The target is a helix-turn-helix domain protein from Actinomycetes.

Target sequence: MDTRITPAVVPERHLYRIPEAIRLLSMSRSVIYEQIRAGRLATVKQGRTRLVPAIAINQYVELLMSESGGSYGEAA

Starting minibinder: MKSLKTLRREYRDNVFIAGNIEPVIAFYKRQRARLRARGASAAEQREVAENIRQSKANYRRKLRNIRRLKRMMAAAQ

Predicted starting complex, target first:
Amino acid sequence: MDTRITPAVVPERHLYRIPEAIRLLSMSRSVIYEQIRAGRLATVKQGRTRLVPAIAINQYVELLMSESGGSYGEAA
Amino acid sequence: MKSLKTLRREYRDNVFIAGNIEPVIAFYKRQRARLRARGASAAEQREVAENIRQSKANYRRKLRNIRRLKRMMAAAQ
């Protein structure tokens, strides 16, 4: 296989436990659950455990970047 | 003694966190602006200010970790 498990961005299929996602996003636990309830951070269930896919973390960061005051939202 | 595989994983995590700290801080600053605009309690405003402070401290910690992990990975090779 030419494709390897790569280090730069975790593979899209990797699933994080909630404490891991908290650390990766550098947000408080209460804020993380707030964002999950708002539908902004996607989760899945694996058995009885709620997990955060790597792609959901990336998509969430992109959402935050688009909302940033430093964004290029104004036409220049 | 940590393996090279473990060190590389930790390095990538710290780089990811450090590289994405700005949008996280911006998110908290927007929350603070909304709280101020609606006259939220002093306790609510203090909580978001603490989140901003902790995010900035975490950024500095992650930068130190990146430098340390780079040295450890070089020594393990």
């Amino acid at each position: 296989m030419d494709t390897r498990i790569t280090p730069a961005v975790v593979p899209e299929r990797h699933l994080y436990r909630i404490p891991e996602a908290i650390r990766l996003l550098s947000m408080s636990r209460s804020v993380i659950y707030e964002q999950i309830r708002a539908g902004r951070l996607a989760t899945v269930k694996q058995g009885r455990t709620r997990l955060v896919p790597a792609i959901a973390i990336n998509q969430y960061v992109e959402l935050l970047m688009s909302e940033s005051g430093g964004s290029y939202g104004e036409a220049a | 003694m940590k393996s090279l595989k473990t060190l590389r994983r930790e390095y990538r995590d710290n780089v990811f966190i450090a590289g994405n700290i700005e949008p996280v801080i911006a998110f908290y600053k927007r929350q603070r602006a909304r709280l101020r605009a609606r006259g939220a309690s002093a306790a609510e405003q203090r909580e978001v200010a603490e989140n901003i402070r902790q995010s900035k401290a975490n950024y500095r910690r992650k930068l130190r970790n990146i430098r340390r992990l780079k040295r450890m990975m070089a020594a393990a090779q």

Every structure and every verdict on binding here comes from prediction, not measurement.

## Round 1: Pro23→His

We begin with Pro23→His in the binder's first helix, and predicted affinity is far lower than for the starting design. The proline rests against target Leu64 and Met65, whereas the histidine variant cannot be placed reliably. A larger, polar ring probably fits this hydrophobic patch poorly. We keep proline.

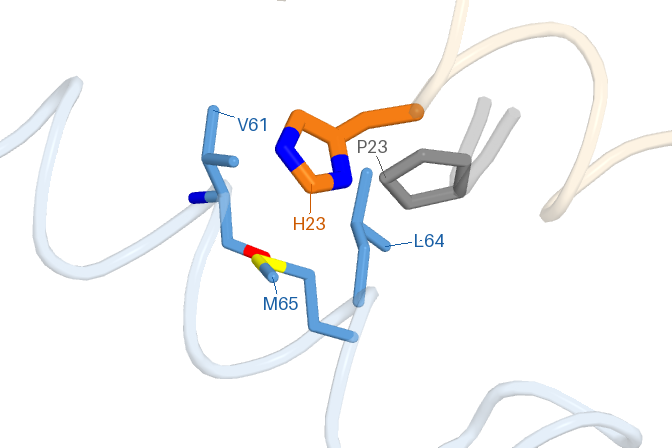
Pro23→His overlaid on the earlier pose, with the old side chain gray, the new one orange, and target Val61, Leu64 and Met65 blue. Only one of the repeated predictions is pictured each time, with dashes for its possible hydrogen bonds; some don't hold up in repeat predictions, and the text doesn't count them.

## Round 2: Val24→Tyr

One position along the binder, Val24→Tyr underperforms badly in silico. Valine makes a nonpolar contact with target Met27, and with tyrosine the binding arrangement becomes uncertain. The likely trouble is size, a long aromatic side chain in a space suited to a compact one. Valine stays.

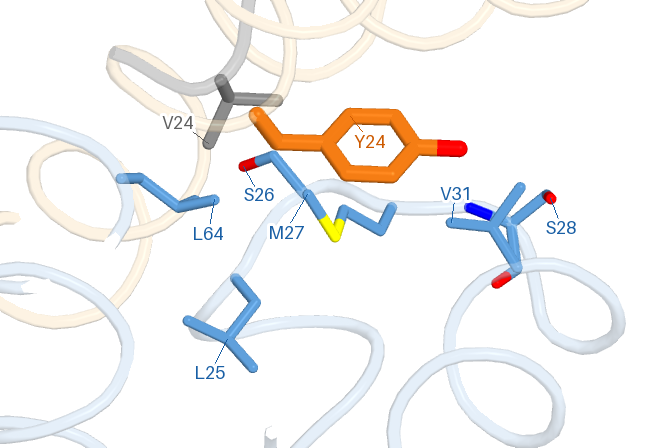
Val24→Tyr superimposed on the earlier pose, near target residues including Met27, Val31 and Leu64.

## Round 3: Asp13→Asn

Earlier in the same helix, Asp13→Asn is disfavored by the calculation. Aspartate lies against target Leu24, while the asparagine variant yields no trustworthy complex. The two side chains are almost the same shape, which suggests that the negative charge matters. We discard the substitution.

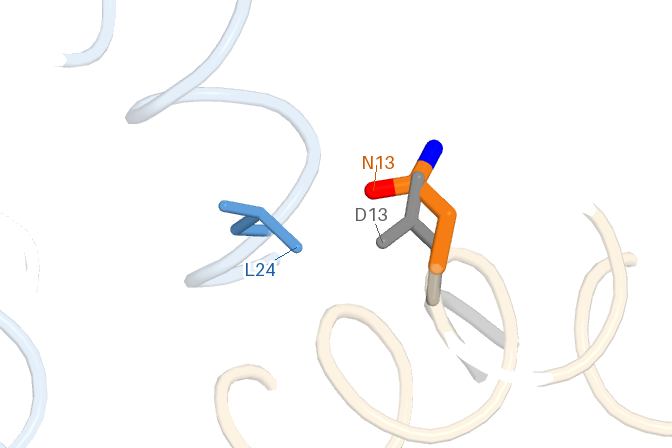
Asp13→Asn placed on the earlier pose, beside target Leu24.

## Round 4: Asp13→Glu

At the same position, Asp13→Glu outperforms the starting design in silico. Glutamate meets target Leu24 just as aspartate does, so no new partner explains the gain. It keeps the charge and adds a methylene group, and together with the asparagine result this hints that the site prefers an acid with longer reach. Glu13 becomes part of the best design so far.

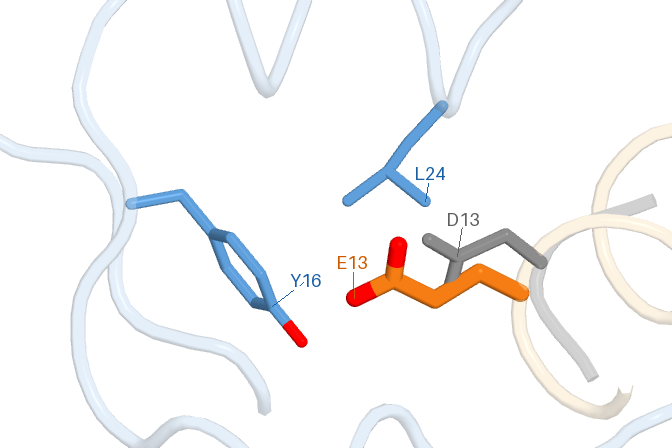
Asp13→Glu with target Tyr16 and Leu24.

## Round 5: Glu22→Gln

Next comes Glu22→Gln in the first helix, and predicted affinity is higher. Neither side chain has a lasting contact with the target, but contacts appear elsewhere. Binder Glu13 forms a salt bridge with target Arg23, binder Asn20 hydrogen-bonds to the backbone of target Leu24, and binder Ile21 settles against target Ser26. Removing a charge may let the helix seat itself better. We carry Gln22 forward alongside Glu13.

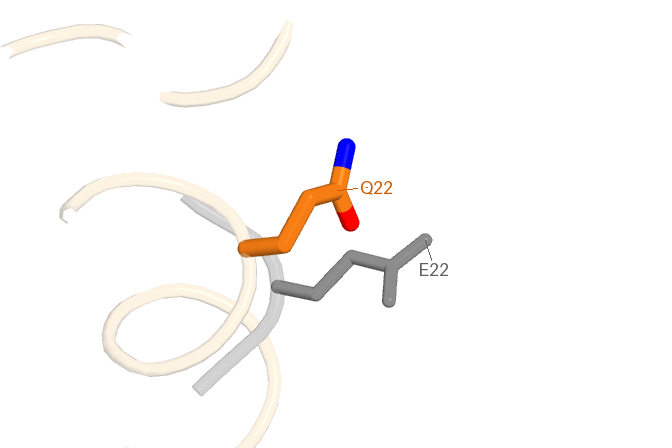
Glu22→Gln, with no target residue near enough to draw.

## Round 6: Gln31→Arg

Farther along that helix, Gln31→Arg is expected to reduce affinity relative to the best design so far. Glutamine has no regular partner, and arginine gains a salt bridge with target Glu34. Meanwhile, binder Asn20 loses its hydrogen bond to the backbone of target Leu24. Charged groups must shed water to pair up, so the new bridge may be worth less than what it disturbs. We keep Gln31.

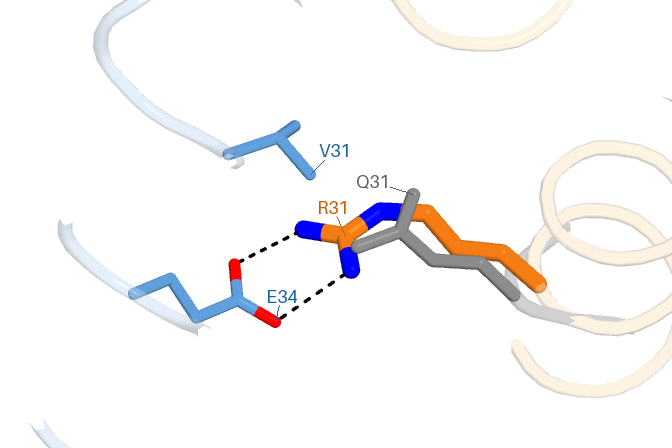
Gln31→Arg next to target Val31 and Glu34.

## Round 7: Arg30→Ala

The neighboring substitution Arg30→Ala is predicted to be severely damaging. The binder's arginine lies along Glu67, in a target helix, and forms a salt bridge with it. Alanine has neither the reach nor the charge and maintains no contact. That loss plausibly explains the drop, and arginine remains.

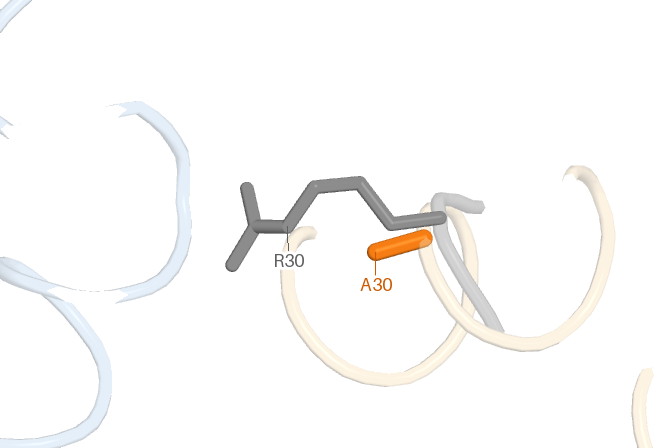
Arg30→Ala with the old binder overlaid on the new pose and no target residue close enough to show.

## Round 8: Glu47→Ile

We move to the binder's second helix for Glu47→Ile, which the calculation strongly disfavors. Glutamate accepts a hydrogen bond from target Ser30, something isoleucine's side chain cannot do. The binder also shifts, so that its Phe16 leaves target Leu24 and its Phe27 leaves target Val31. This polar contact may therefore help hold the whole binder in register. Glu47 stays.

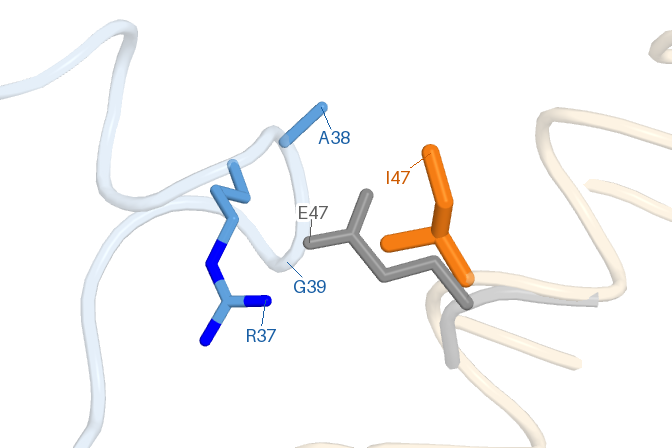
Glu47→Ile with the old binder superimposed on the new pose, near target Arg37, Ala38 and Gly39.

## Round 9: Ala26→Ile

With Ala26→Ile, back in the first helix, predicted affinity is much lower. Alanine only grazes target Ser68. Isoleucine makes fuller contact with it, but the salt bridge from binder Arg30 to target Glu67 disappears. The branched side chain may crowd this end of the interface, one helical turn from the arginine. We retain alanine.

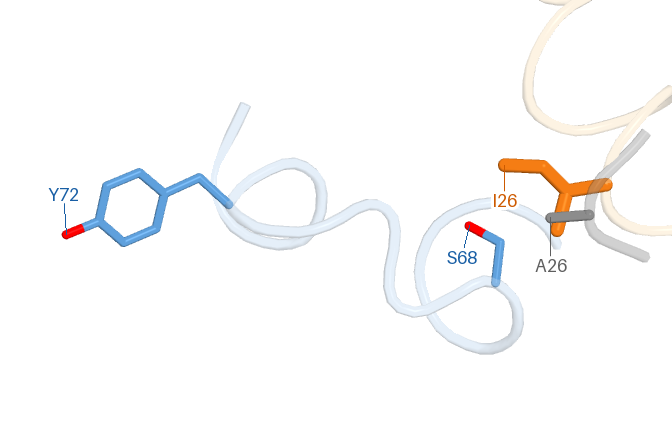
Ala26→Ile alongside target Ser68 and Tyr72.

## Round 10: Arg30→Glu

Arg30→Glu reverses a charge on the binder and underperforms by a wide margin in silico. Where arginine pairs with target Glu67, the glutamate variant has no dependable placement at all. In the original arrangement two acids would face each other, so repulsion probably compounds the missing salt bridge. The substitution is dropped.

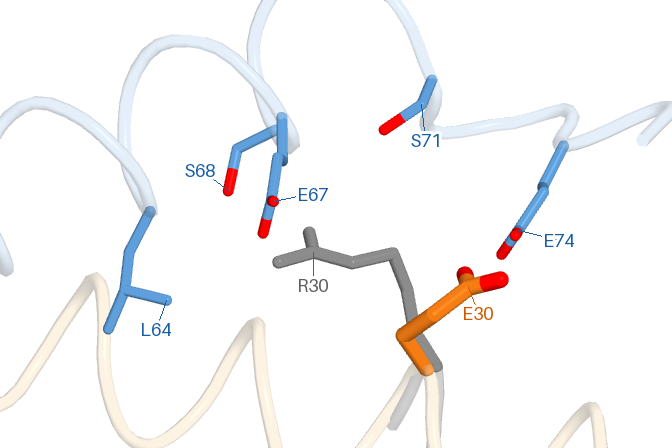
Arg30→Glu overlaid on the earlier pose, with target residues including Leu64, Glu67 and Glu74.

## Round 11: Tyr28→Trp

Exchanging aromatics in the first helix, Tyr28→Trp is expected to reduce affinity sharply. Tyrosine does two jobs, leaning on target Val31 and hydrogen-bonding to the backbone of target Ser28. With tryptophan, the modelled complex is unreliable. Its wider ring system lacks the hydroxyl and presumably cannot reproduce that geometry, so we keep tyrosine.

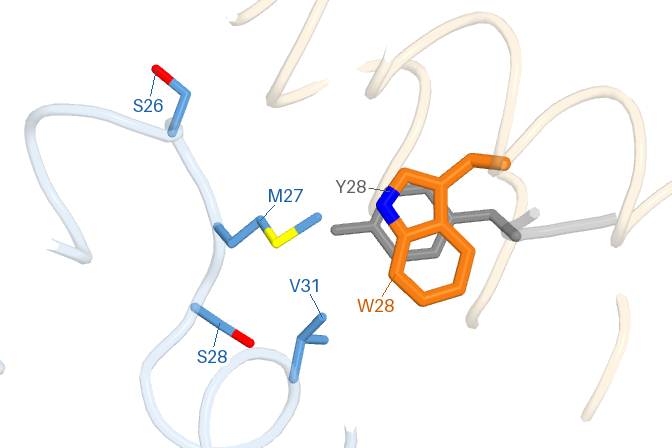
Tyr28→Trp among target Ser26, Met27, Ser28 and Val31.

## Round 12: Arg9→Val

Near the start of the binder, Arg9→Val is predicted to be damaging. Neither residue engages the target consistently, so the contacts do not explain this result. Valine is a poorer helix former than arginine, which offers one possible reason. Arg9 stays.

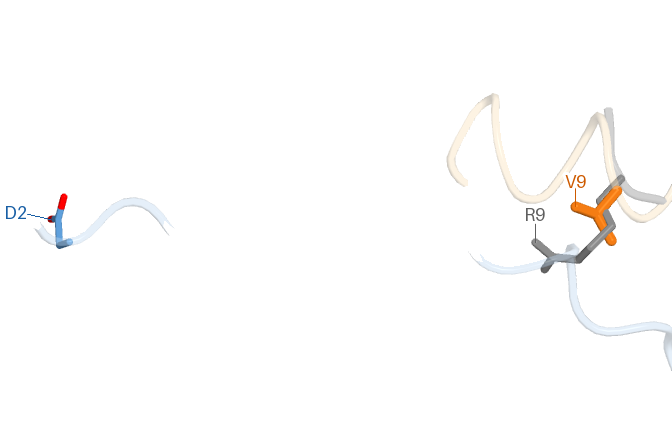
Arg9→Val with target Asp2.

## Round 13: Phe27→Gln

For Phe27→Gln in the first helix, predicted affinity is far lower. The phenylalanine ring nestles among target Met27, Val31, Gln35 and Leu64, spanning a loop and helical segments. With glutamine the binder adopts a different pose, and the new side chain merely brushes target Thr43, Lys45 and Arg50. We can infer that the ring is a hydrophobic anchor that a flexible amide cannot replace, and we keep it.

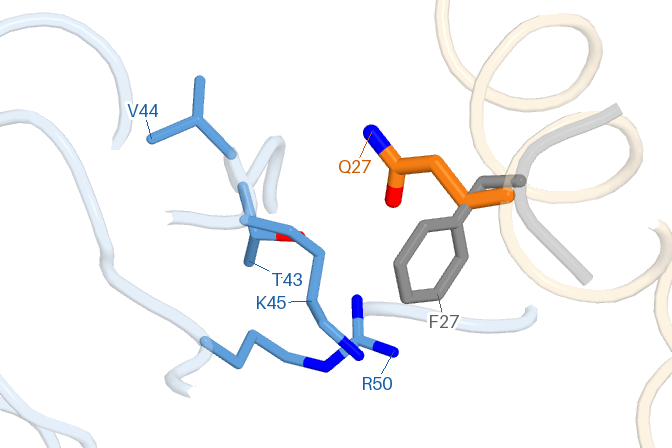
Phe27→Gln with the old binder placed on the new pose, near target Thr43, Val44, Lys45 and Arg50.

## Round 14: Asn58→Ser

In the binder's second helix, Asn58→Ser is heavily disfavored by the calculation. Asparagine hydrogen-bonds to Ser26 in a target loop, which the shorter serine scarcely reaches. The first helix suffers too: Glu13 loses its salt bridge with target Arg23, Phe16 its contact with target Leu24, and Asn20 its bond to that leucine's backbone. Length seems to matter here as well as polarity. Asparagine remains.

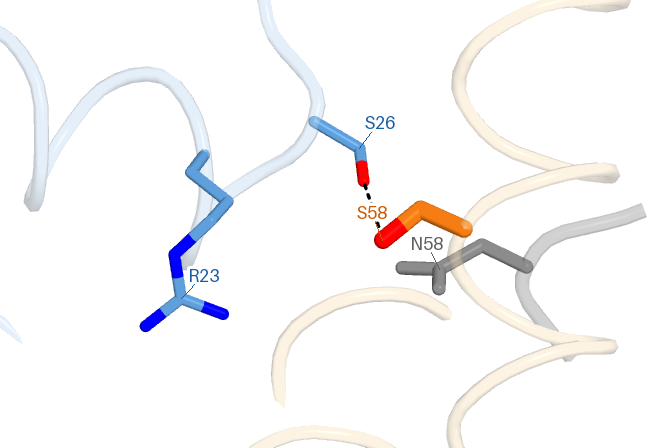
Asn58→Ser with the old binder overlaid on the new pose, beside target Arg23 and Ser26.

## Round 15: Ser55→Thr

One turn earlier, Ser55→Thr is predicted to be tolerated, with essentially no change. Serine has only a glancing contact with target Ser26, while threonine hydrogen-bonds to its backbone. In exchange, binder Ile21 loses touch with that serine, and binder Asn20 loses its bond to the backbone of target Leu24. The effects appear to cancel, and the best design so far keeps Ser55.

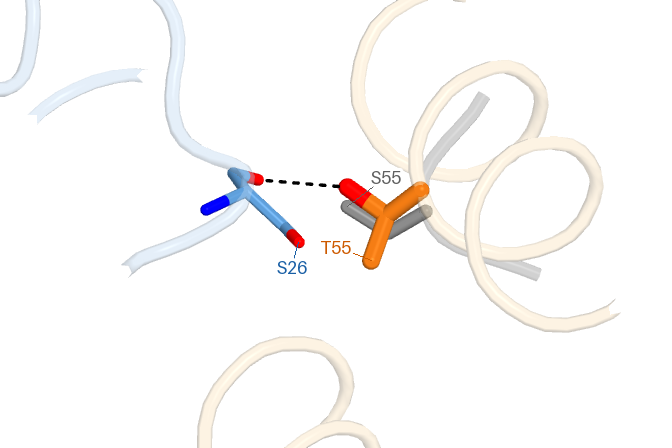
Ser55→Thr next to target Ser26.

## Round 16: Ile21→Ala

Ile21→Ala trims a side chain in the first helix and underperforms in silico. Isoleucine sits against target Ser26, whereas alanine holds no contact, and the salt bridge between binder Glu13 and target Arg23 is also lost. Bulk here may help prop the helix in position against the target loop. We keep isoleucine.

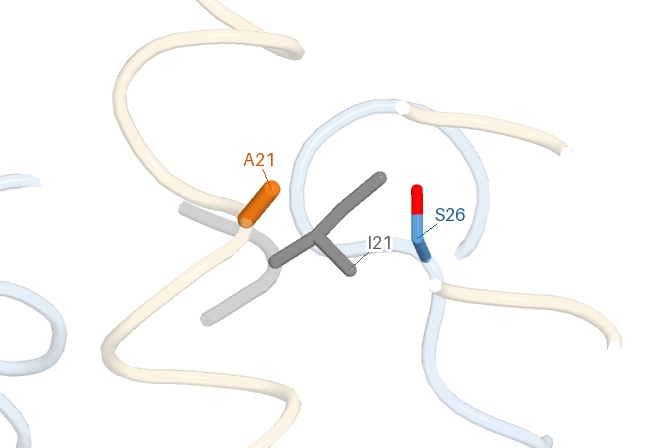
Ile21→Ala with target Ser26.

## Round 17: Arg30→Ser

We return to binder position 30 with Arg30→Ser, which is expected to reduce affinity greatly. Both the packing and the salt bridge with target Glu67 vanish, and serine finds no replacement partner. Alanine, glutamate and serine have now all fared poorly, pointing to a need for a long, positively charged side chain. Arg30 stays.

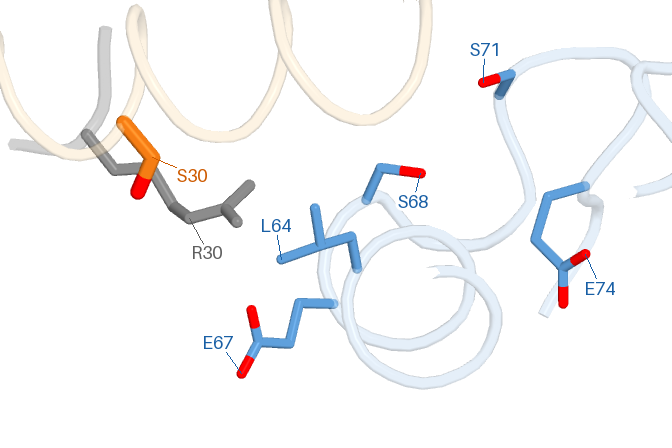
Arg30→Ser near target residues including Leu64, Glu67 and Ser68.

## Round 18: Phe16→Tyr

Phe16→Tyr adds a hydroxyl in the first helix and is predicted to be advantageous. Phenylalanine contacts target Leu24 and Ile57. Tyrosine keeps Leu24, gives up Ile57, and reaches target Pro7, Val9 and Asn58, forming a hydrogen bond with that asparagine. Binder Pro23 also gains contact with target Val61. This patch mixes nonpolar side chains with an amide, which likely suits a ring with a polar tip. Tyr16 joins the best design so far.

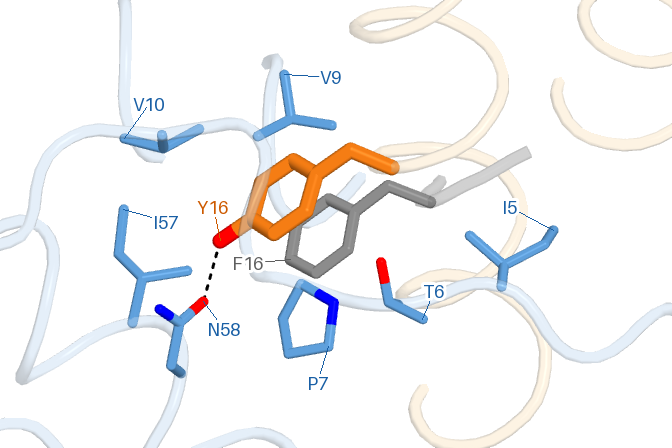
Phe16→Tyr among target residues including Pro7, Val9, Ile57 and Asn58.

## Round 19: Ala26→Ser

With Ala26→Ser on the binder, predicted affinity is about the same. Serine skims target Ser68 just as alanine does. Set beside the isoleucine result, this suggests that small size matters more here than polarity. We stay with alanine.

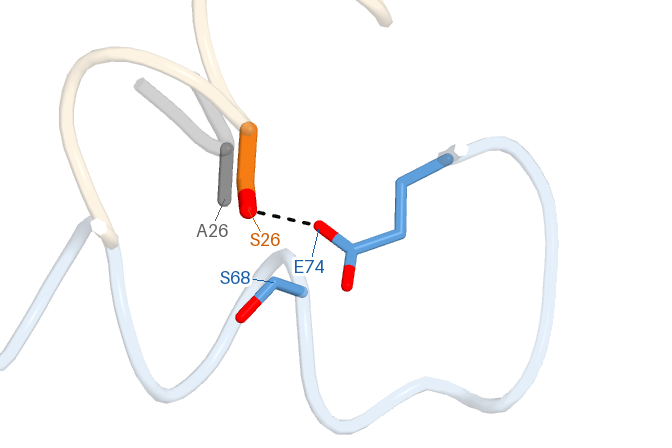
Ala26→Ser beside target Ser68 and Glu74.

## What this target wants

The best design overall carries Asp13→Glu, Glu22→Gln and Phe16→Tyr. It far outperforms the starting design in silico, and its interface is predicted with confidence.

Its sequence is: MKSLKTLRREYRENVYIAGNIQPVIAFYKRQRARLRARGASAAEQREVAENIRQSKANYRRKLRNIRRLKRMMAAAQ

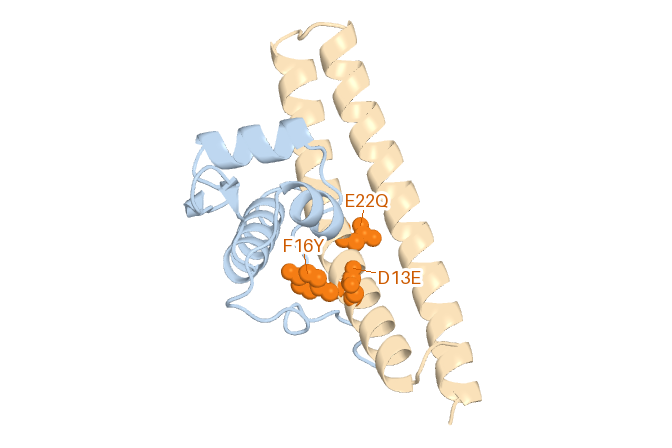
The whole final complex, with the target pale blue, the binder pale orange and the side chains that differ from the start as orange spheres.

The predictions favor a binder whose first helix lays closely fitted nonpolar side chains on the target. Binder Phe27 appears to be the anchor, among target Met27, Val31, Gln35 and Leu64. Beside it, compact Pro23 covers target Val61 and Met65, Val24 meets target Met27, and Ile21 supplies bulk against target Ser26. Tyrosine is favored at binder positions 16 and 28, where it combines packing with a hydrogen bond, to target Asn58 and the backbone of target Ser28 respectively.

Around that core, the calculations prefer long, complementary charges: binder Glu13 facing target Arg23, and binder Arg30 facing target Glu67. From the second helix they favor polar side chains with enough reach, Glu47 for target Ser30 and Asn58 for target Ser26. Away from direct contact, they prefer glutamine to glutamate at binder position 22, and arginine to valine at position 9.

On the binder, the predictions argue against bulkier residues at positions 23, 24, 26 and 28, a polar amide at 27, shorter side chains at 21 and 58, a hydrophobic replacement at 47, and loss of charge at 13 or 30. They also favor judging the interface as a whole, since the new contacts from positions 26, 31 and 55 each come with losses elsewhere and bring no predicted gain.